# Substitutions in a minibinder against RaiA

The target was ribosome-associated translation inhibitor RaiA.

Target sequence: MQRPIQITFKDIPHSDAVETHIREKAAKLETFYPNIIGCHVTVELPHKHHHQGKQHNVRIDIKVPGSEIVVNRDKHEDIYVALRDAFDAAKRQVEEYGRKQRGDEASREKPATGGREPTED

Starting binder sequence: SDMLERIAKRRLFYYMDKYNASAEFIDQLFDLYMDFIDGKISAREFLRLAKIAVDAHEREQAQ

Co-folded model of the target and the binder:
């Protein structure tokens, strides 16, 4: 990742375990698309007009060449479920962006193998 | 049933906080916890498997 990941805890106490987990998940995203310019993860407990159970929001902003990918997942009482859901969505969008970029390059310049993907299950 | 599920969540948070120096290990615990969340294993199975993983991790660190 060209810039260090930014992690913001908004209206929620900082947690070393959550921070370490976010850093690990972000590092795995770079495995799928190493041209990620930057990543900002925001974890918060938004204040609502009533005091029902704690509901976490997770937002992931990923800067890539020529675009920005934004994922938001909310209303989770379990912060680790919110993180899983947000990073799964981010992974899908980063993979799709990478496929589009690879397909555009293949159209201009064809590799020796033809660039065909294996069959998926 | 509900009590074991609350214990599983509290146990995950405890393990994640205690072992956060090893990012790979806490990611392993996280993946196991998600199997419980997704219904692939029970809360009781999660607690058993998590204990086994923690014990193995502690033996590795003692070497």
């Amino acid at each position: 990742m060209q810039r260090p990941i930014q992690i913001t805890f908004k209206d929620i106490p900082h947690s070393d375990a959550v921070e370490t987990h976010i850093r690990e998940k972000a590092a795995k995203l770079e495995t799928f698309y190493p041209n990620i310019i930057g990543c900002h993860v925001t974890v918060e407990l938004p204040h609502k007009h009533h005091h029902q159970g704690k509901q976490h929001n997770v937002r992931i902003d990923i800067k890539v060449p020529g675009s920005e990918i934004v994922v938001n997942r909310d209303k989770h009482e379990d912060i680790y479920v919110a993180l899983r859901d947000a990073f799964d969505a981010a992974k899908r969008q980063v993979e799709e962006y990478g496929r589009k970029q690879r397909g555009d390059e293949a159209s201009r310049e064809k590799p020796a193998t033809g660039g065909r993907e294996p069959t998926e299950d | 049933s509900d009590m074991l599920e609350r214990i599983a969540k509290r146990r995950l948070f405890y393990y994640m906080d205690k072992y956060n120096a090893s990012a790979e290990f806490i990611d392993q615990l996280f993946d196991l916890y998600m199997d419980f969340i997704d219904g692939k294993i029970s809360a009781r199975e999660f607690l058993r498997l998590a204990k086994i993983a923690v014990d193995a991790h502690e033996r590795e660190q003692a070497q």

Binding was never measured; all structures and outcomes here are computed predictions.

## K9N

The first design replaced Lys9, in the binder's first helix, with asparagine. The lysine had only brushed the target's Glu77 and Asp78. Set against the starting sequence, the variant was far inferior in predicted binding.

It could no longer be placed on the target with confidence. Such faint contacts do not explain so large a loss, though asparagine's poor fit to helices may have contributed. The starting binder remained the parent sequence.

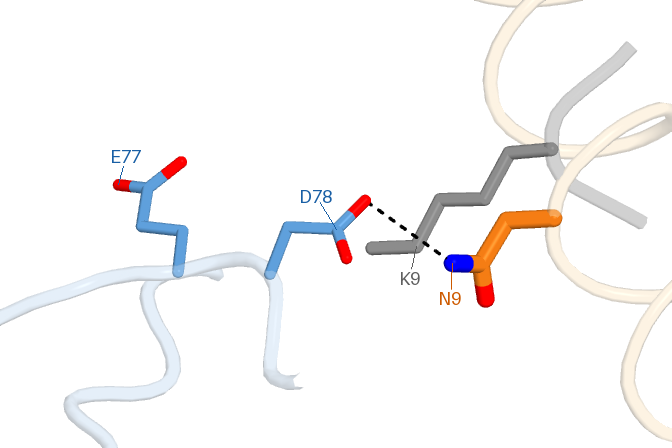
K9N near the target's Glu77 and Asp78, with the old side chain in gray, the new one in orange and target residues in blue. Dashes in these pictures mark polar contacts in a single prediction; the text counts only contacts that most of the models share.

## N20A+A21G

Two substitutions shortened neighboring side chains in the binder's loop. Asn20 had rested against the target's Asp16 and Ala17, while Ala21 had no lasting contact. What followed was an enhancement of predicted binding, and both entered the parent sequence.

Ala20 kept the same packing and added a backbone hydrogen bond to the target's Thr20; Gly21 stayed clear of RaiA. Elsewhere, binder Phe13 gained contact with target Ile79, and binder Met34 lost target Val81. A trimmer, more flexible loop may have settled better against the target, but neither substitution can be credited alone.

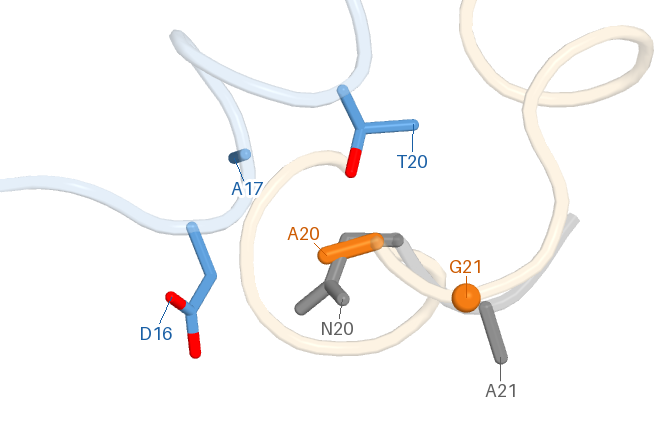
N20A+A21G beside the target's Asp16, Ala17 and Thr20.

## E24R

The binder's Glu24, a second-helix residue with no stable target contact, became arginine. The computed effect was favorable for binding, and the substitution was carried forward.

Arg24 made no stable contact either, so direct interactions do not account for the gain. The target has its own Glu24 nearby, close to the binder's Asp27, and swapping a negative charge for a positive one may have eased repulsion in this region.

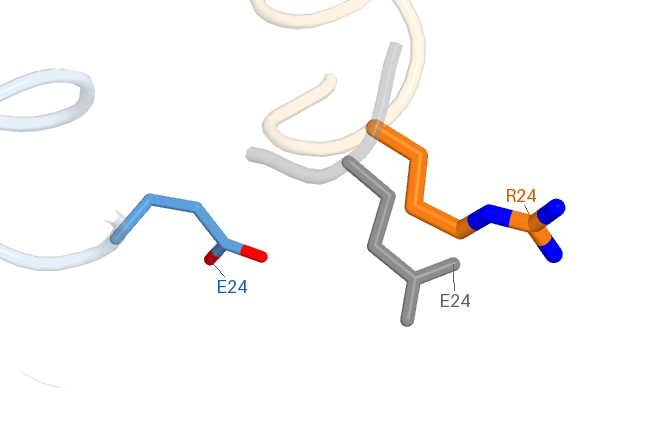
The binder's E24R substitution, shown with the target's own Glu24.

## M34W

Met34, in the binder's second helix, lay against the target's Tyr80 and Arg84 and was exchanged for tryptophan. Compared with the parent sequence, this design was predicted to bind far more weakly.

No reliable pose emerged, and methionine stayed. Its flexible side chain can adapt to the space between neighbors, whereas tryptophan's large, rigid rings probably could not fit there.

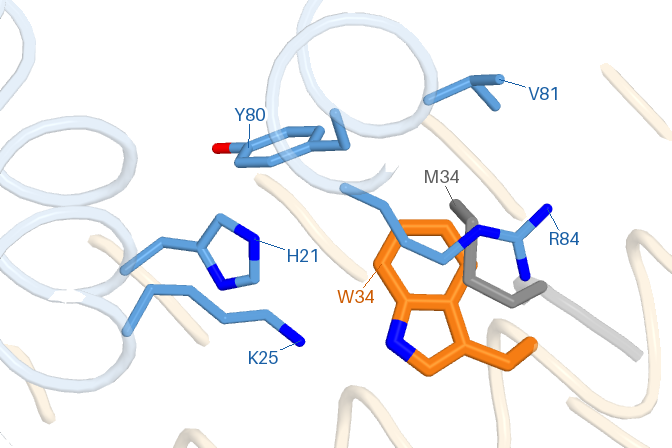
M34W among the target's His21, Lys25, Tyr80, Val81 and Arg84.

## D17N+S22A

This design turned the binder's first-helix Asp17 into asparagine and its loop residue Ser22 into alanine. Asp17 had grazed the target's Ser15 and Ala17, and Ser22 had no persistent partner. The result was impaired binding in the prediction, so the pair was dropped.

Asn17 grazed the same residues and Ala22 remained off the target, leaving the loss unexplained by contacts. Either the aspartate's charge or the serine's hydroxyl might have helped hold the binder's shape around the loop.

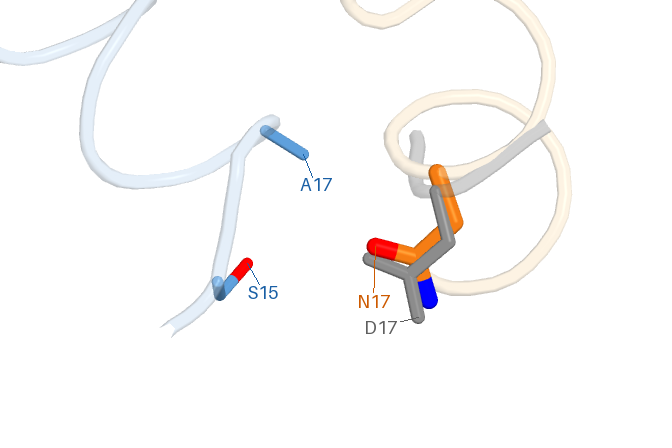
D17N next to the target's Ser15 and Ala17.

## K9R+L12A

In the binder's first helix, Lys9 became arginine and Leu12 became alanine. Lys9 had no regular target contact in this parent sequence, while Leu12 leaned on the target's Tyr80. The modelled effect was unfavorable for binding, and neither substitution was kept.

Neither new side chain engaged RaiA, although binder Tyr33 picked up contact with target Tyr80. Losing the leucine's hydrophobic packing is a plausible cause, but this design did not separate the two substitutions.

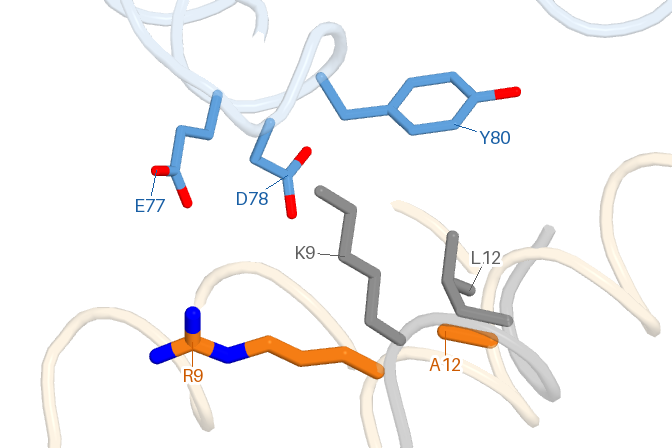
K9R+L12A with the target's Glu77, Asp78 and Tyr80.

## L12F

The binder's Leu12, still resting on the target's Tyr80, was next changed to phenylalanine. Against the parent sequence, predicted binding was superior, and Phe12 was adopted.

The new residue had the same partner. An aromatic ring likely offered the tyrosine a broader, flatter surface than leucine had, improving an existing contact.

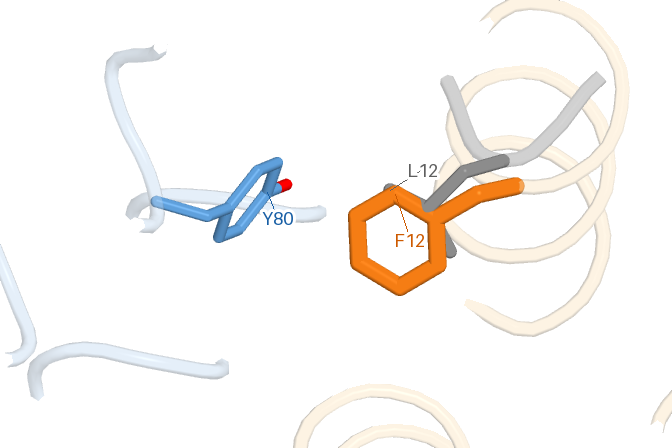
L12F beside the target's Tyr80.

## F12A

Alanine then replaced the binder's Phe12, removing the ring that lay against the target's Tyr80. A large impairment of predicted binding followed, and the parent sequence kept phenylalanine.

Ala12 had no steady hold on the target, and binder Ile26 also lost its contact with target Ala17. Because this substitution came alone, it supports the inference that position 12 needed enough hydrophobic bulk to reach the tyrosine.

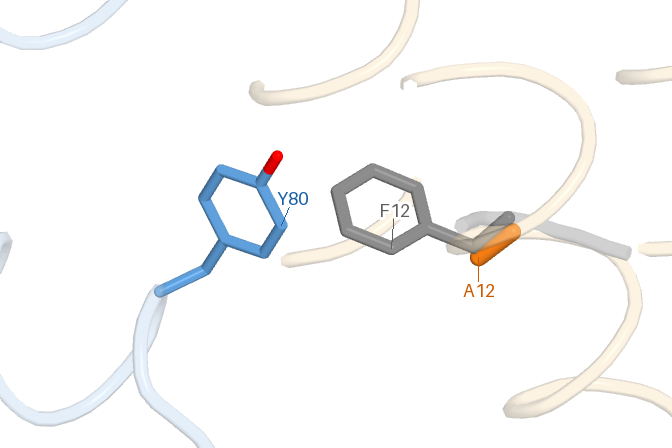
F12A beside the target's Tyr80.

## I7K

Ile7, in the binder's first helix but away from the interface, became lysine. The computed effect on binding was about neutral, and the parent sequence was left as it was.

Lys7 also stayed out of contact. The position presumably tolerated the switch from hydrophobic to charged because neither side chain met RaiA.

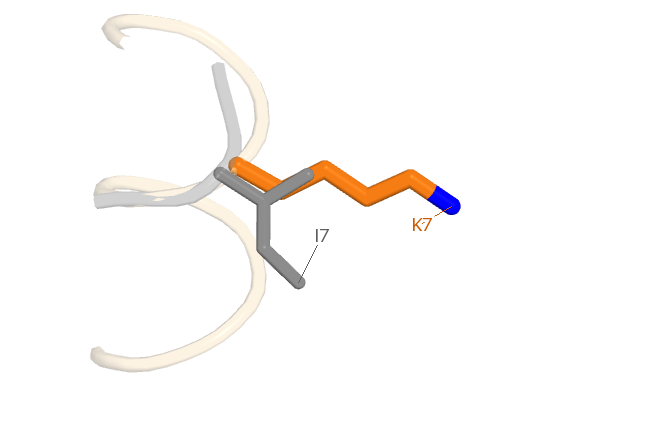
I7K, with no target residue close enough to be drawn.

## A20I

The binder's loop residue Ala20 was replaced by isoleucine. The alanine had touched the target's Asp16 and Ala17 and formed a backbone hydrogen bond to its Thr20. Set beside the parent sequence, the variant was far inferior in modelled binding and was discarded.

Ile20 packed against those same residues, but the hydrogen bond disappeared, and binder Ile26 lost contact with target Ala17 and Thr20. Isoleucine branches right next to the backbone, which may have distorted the loop and displaced the adjoining helix.

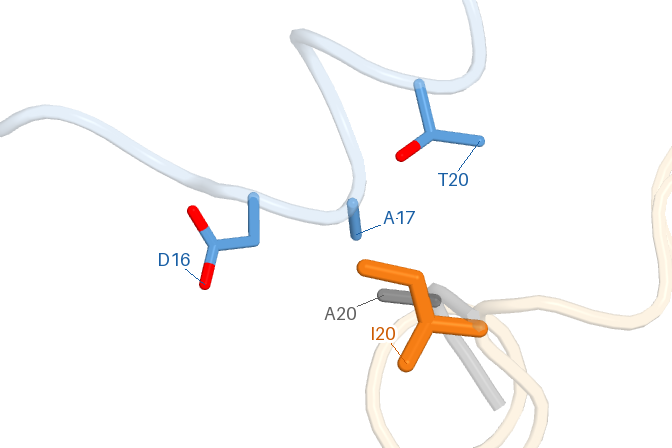
A20I with the target's Asp16, Ala17 and Thr20.

## D17F

Phenylalanine took the place of the binder's Asp17, which lightly touched the target's Ser15 and Ala17. Predicted binding was severely impaired, and aspartate was retained.

Phe17 merely skimmed target Ala17, and binder Ile26 lost its packing on that residue. The ring apparently found no useful hydrophobic surface. Both designs that removed Asp17 fared worse, suggesting a role for its charge that the sparse contacts do not reveal.

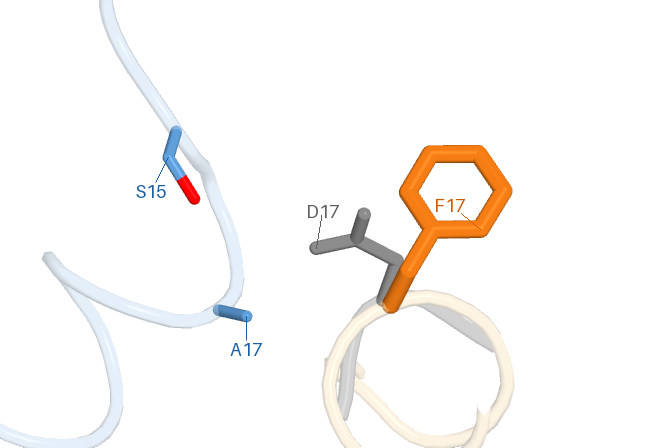
D17F next to the target's Ser15 and Ala17.

## I37R

Ile37, in the binder's second helix, sat against the target's Val81 and was changed to arginine. The effect was roughly neutral for predicted binding, so isoleucine stayed.

Arg37 preserved the contact with Val81 and also reached the target's Asp78, packing against it and forming a salt bridge. The cost of pulling charged groups from water and ordering a long side chain may have cancelled the added attraction.

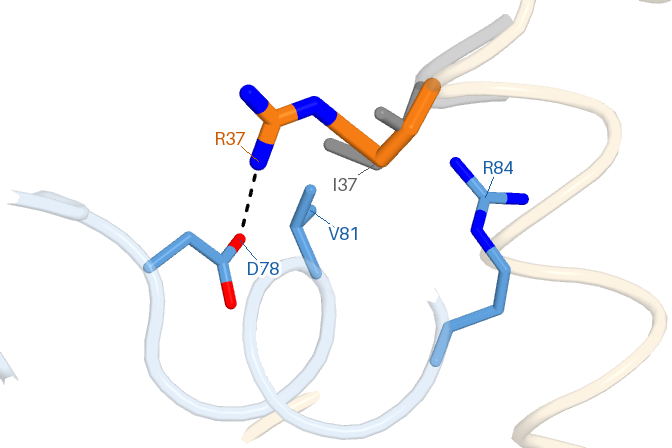
I37R among the target's Asp78, Val81 and Arg84.

## A20F

The binder's Ala20, with its packing on target Asp16 and Ala17 and its backbone hydrogen bond to target Thr20, now became phenylalanine. Predicted binding was practically indistinguishable from that of the parent sequence, which kept alanine.

Phe20 maintained the packing but lacked the hydrogen bond, and binder Ile26 lost target Ala17. Neither size nor the missing bond therefore seems sufficient to explain A20I. Branching near the backbone is a likelier cause, and only Ile20 also cost Ile26 its contact with target Thr20.

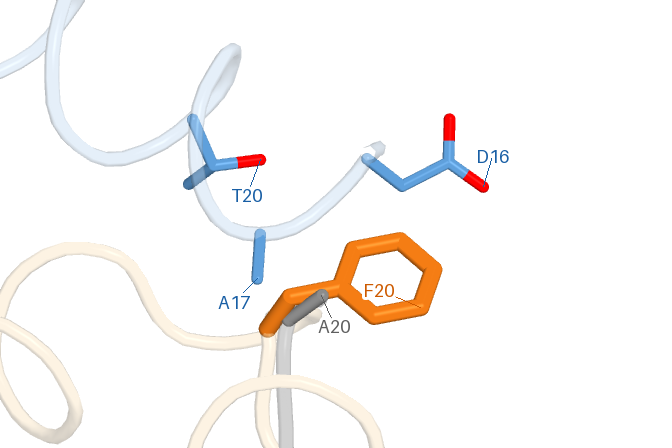
A20F with the target's Asp16, Ala17 and Thr20.

## Y33K+M34W

In the binder's second helix, Tyr33 became lysine and Met34 became tryptophan. Tyr33 had packed against and hydrogen-bonded to the target's Asp78, while Met34 contacted its Tyr80 and Arg84. The predicted effect was strongly unfavorable for binding, and both were set aside.

The complex had no dependable arrangement. M34W had produced a similar result alone, so all that can be said of lysine is that it did not rescue the design, despite an acidic target residue nearby.

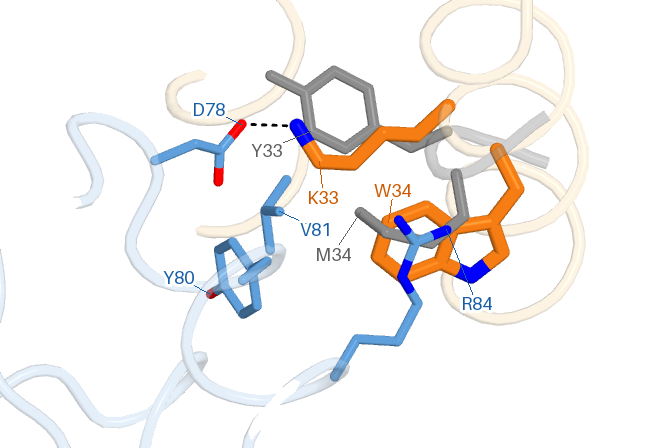
Y33K+M34W near the target's Asp78, Tyr80, Val81 and Arg84.

## F30N+M34Q

This design put asparagine at the binder's Phe30 and glutamine at Met34, one helical turn away. Both original residues lay against the target's Tyr80 and Arg84, and Phe30 also met its His21. Relative to the parent sequence, computed binding was far weaker, and the pair was not kept.

The binder's placement became uncertain. Polar amides were probably poor replacements for a hydrophobic patch covering the tyrosine and the arginine's nonpolar stem, though each substitution's share is unknown.

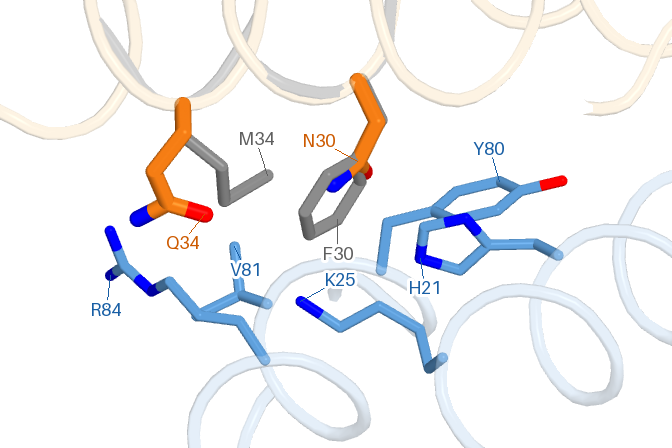
F30N+M34Q laid onto the parent sequence's pose, with the target's His21, Lys25, Tyr80, Val81 and Arg84.

## F13I+D38H

The binder's first-helix Phe13 became isoleucine, and its second-helix Asp38 became histidine. Phe13 had covered the target's Asp78, Ile79 and Tyr80, while Asp38 formed a salt bridge with its Arg84. What followed was a steep fall in predicted binding, and the parent sequence stood.

No trustworthy pose was obtained. The loss of the ring's broad packing, of the charge pair, or of both could have been responsible.

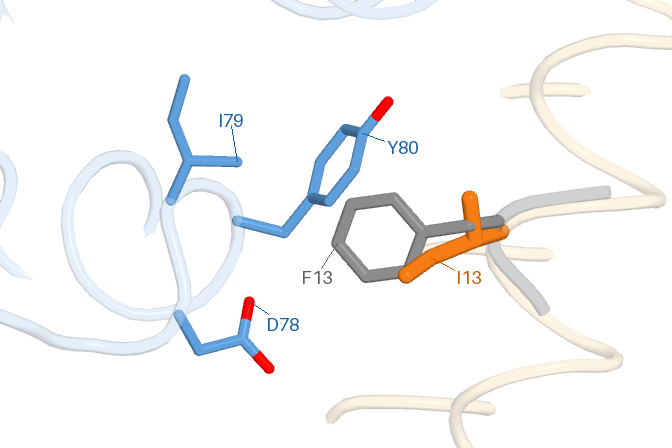
F13I beside the target's Asp78, Ile79 and Tyr80.

## The final sequence and what RaiA wants from a binder

The best design carried L12F+N20A+A21G+E24R. It had a confidently modelled interface and was predicted to bind far better than the starting binder.

Final binder sequence: SDMLERIAKRRFFYYMDKYAGSARFIDQLFDLYMDFIDGKISAREFLRLAKIAVDAHEREQAQ

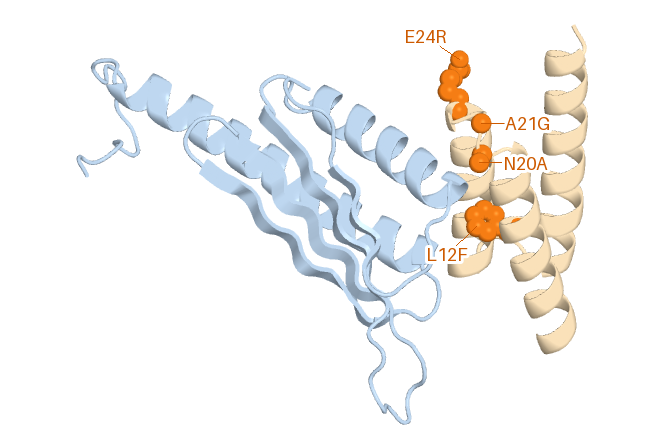
The whole final complex, with the target in pale blue, the binder in pale orange and side chains that differ from the start as orange spheres.

The predictions favor a hydrophobic cluster around the target's Tyr80, built from binder Phe12, Phe13, Met16, Phe30 and Met34. Position 12 did best with an aromatic ring, and position 34 with flexible methionine. Around this cluster, binder Tyr33 hydrogen-bonded to target Asp78, and binder Ile37 covered target Val81, as arginine also could. The binder's Asp27 and Asp38 paired with the target's Lys28 and Arg84, respectively, although neither salt bridge was tested alone.

At the target's Asp16, Ala17 and Thr20, the predictions favor a binder loop with Ala20 and Gly21, backed by hydrophobic Ile26; phenylalanine was also tolerated at position 20. Just outside the binder's contact surface, they prefer arginine to glutamate at 24, and favor keeping Lys9 and Asp17.

They argue against alanine at binder position 12, isoleucine at 20, tryptophan at 34, polar replacements at 30 and 34 together, and giving up both Phe13 and Asp38.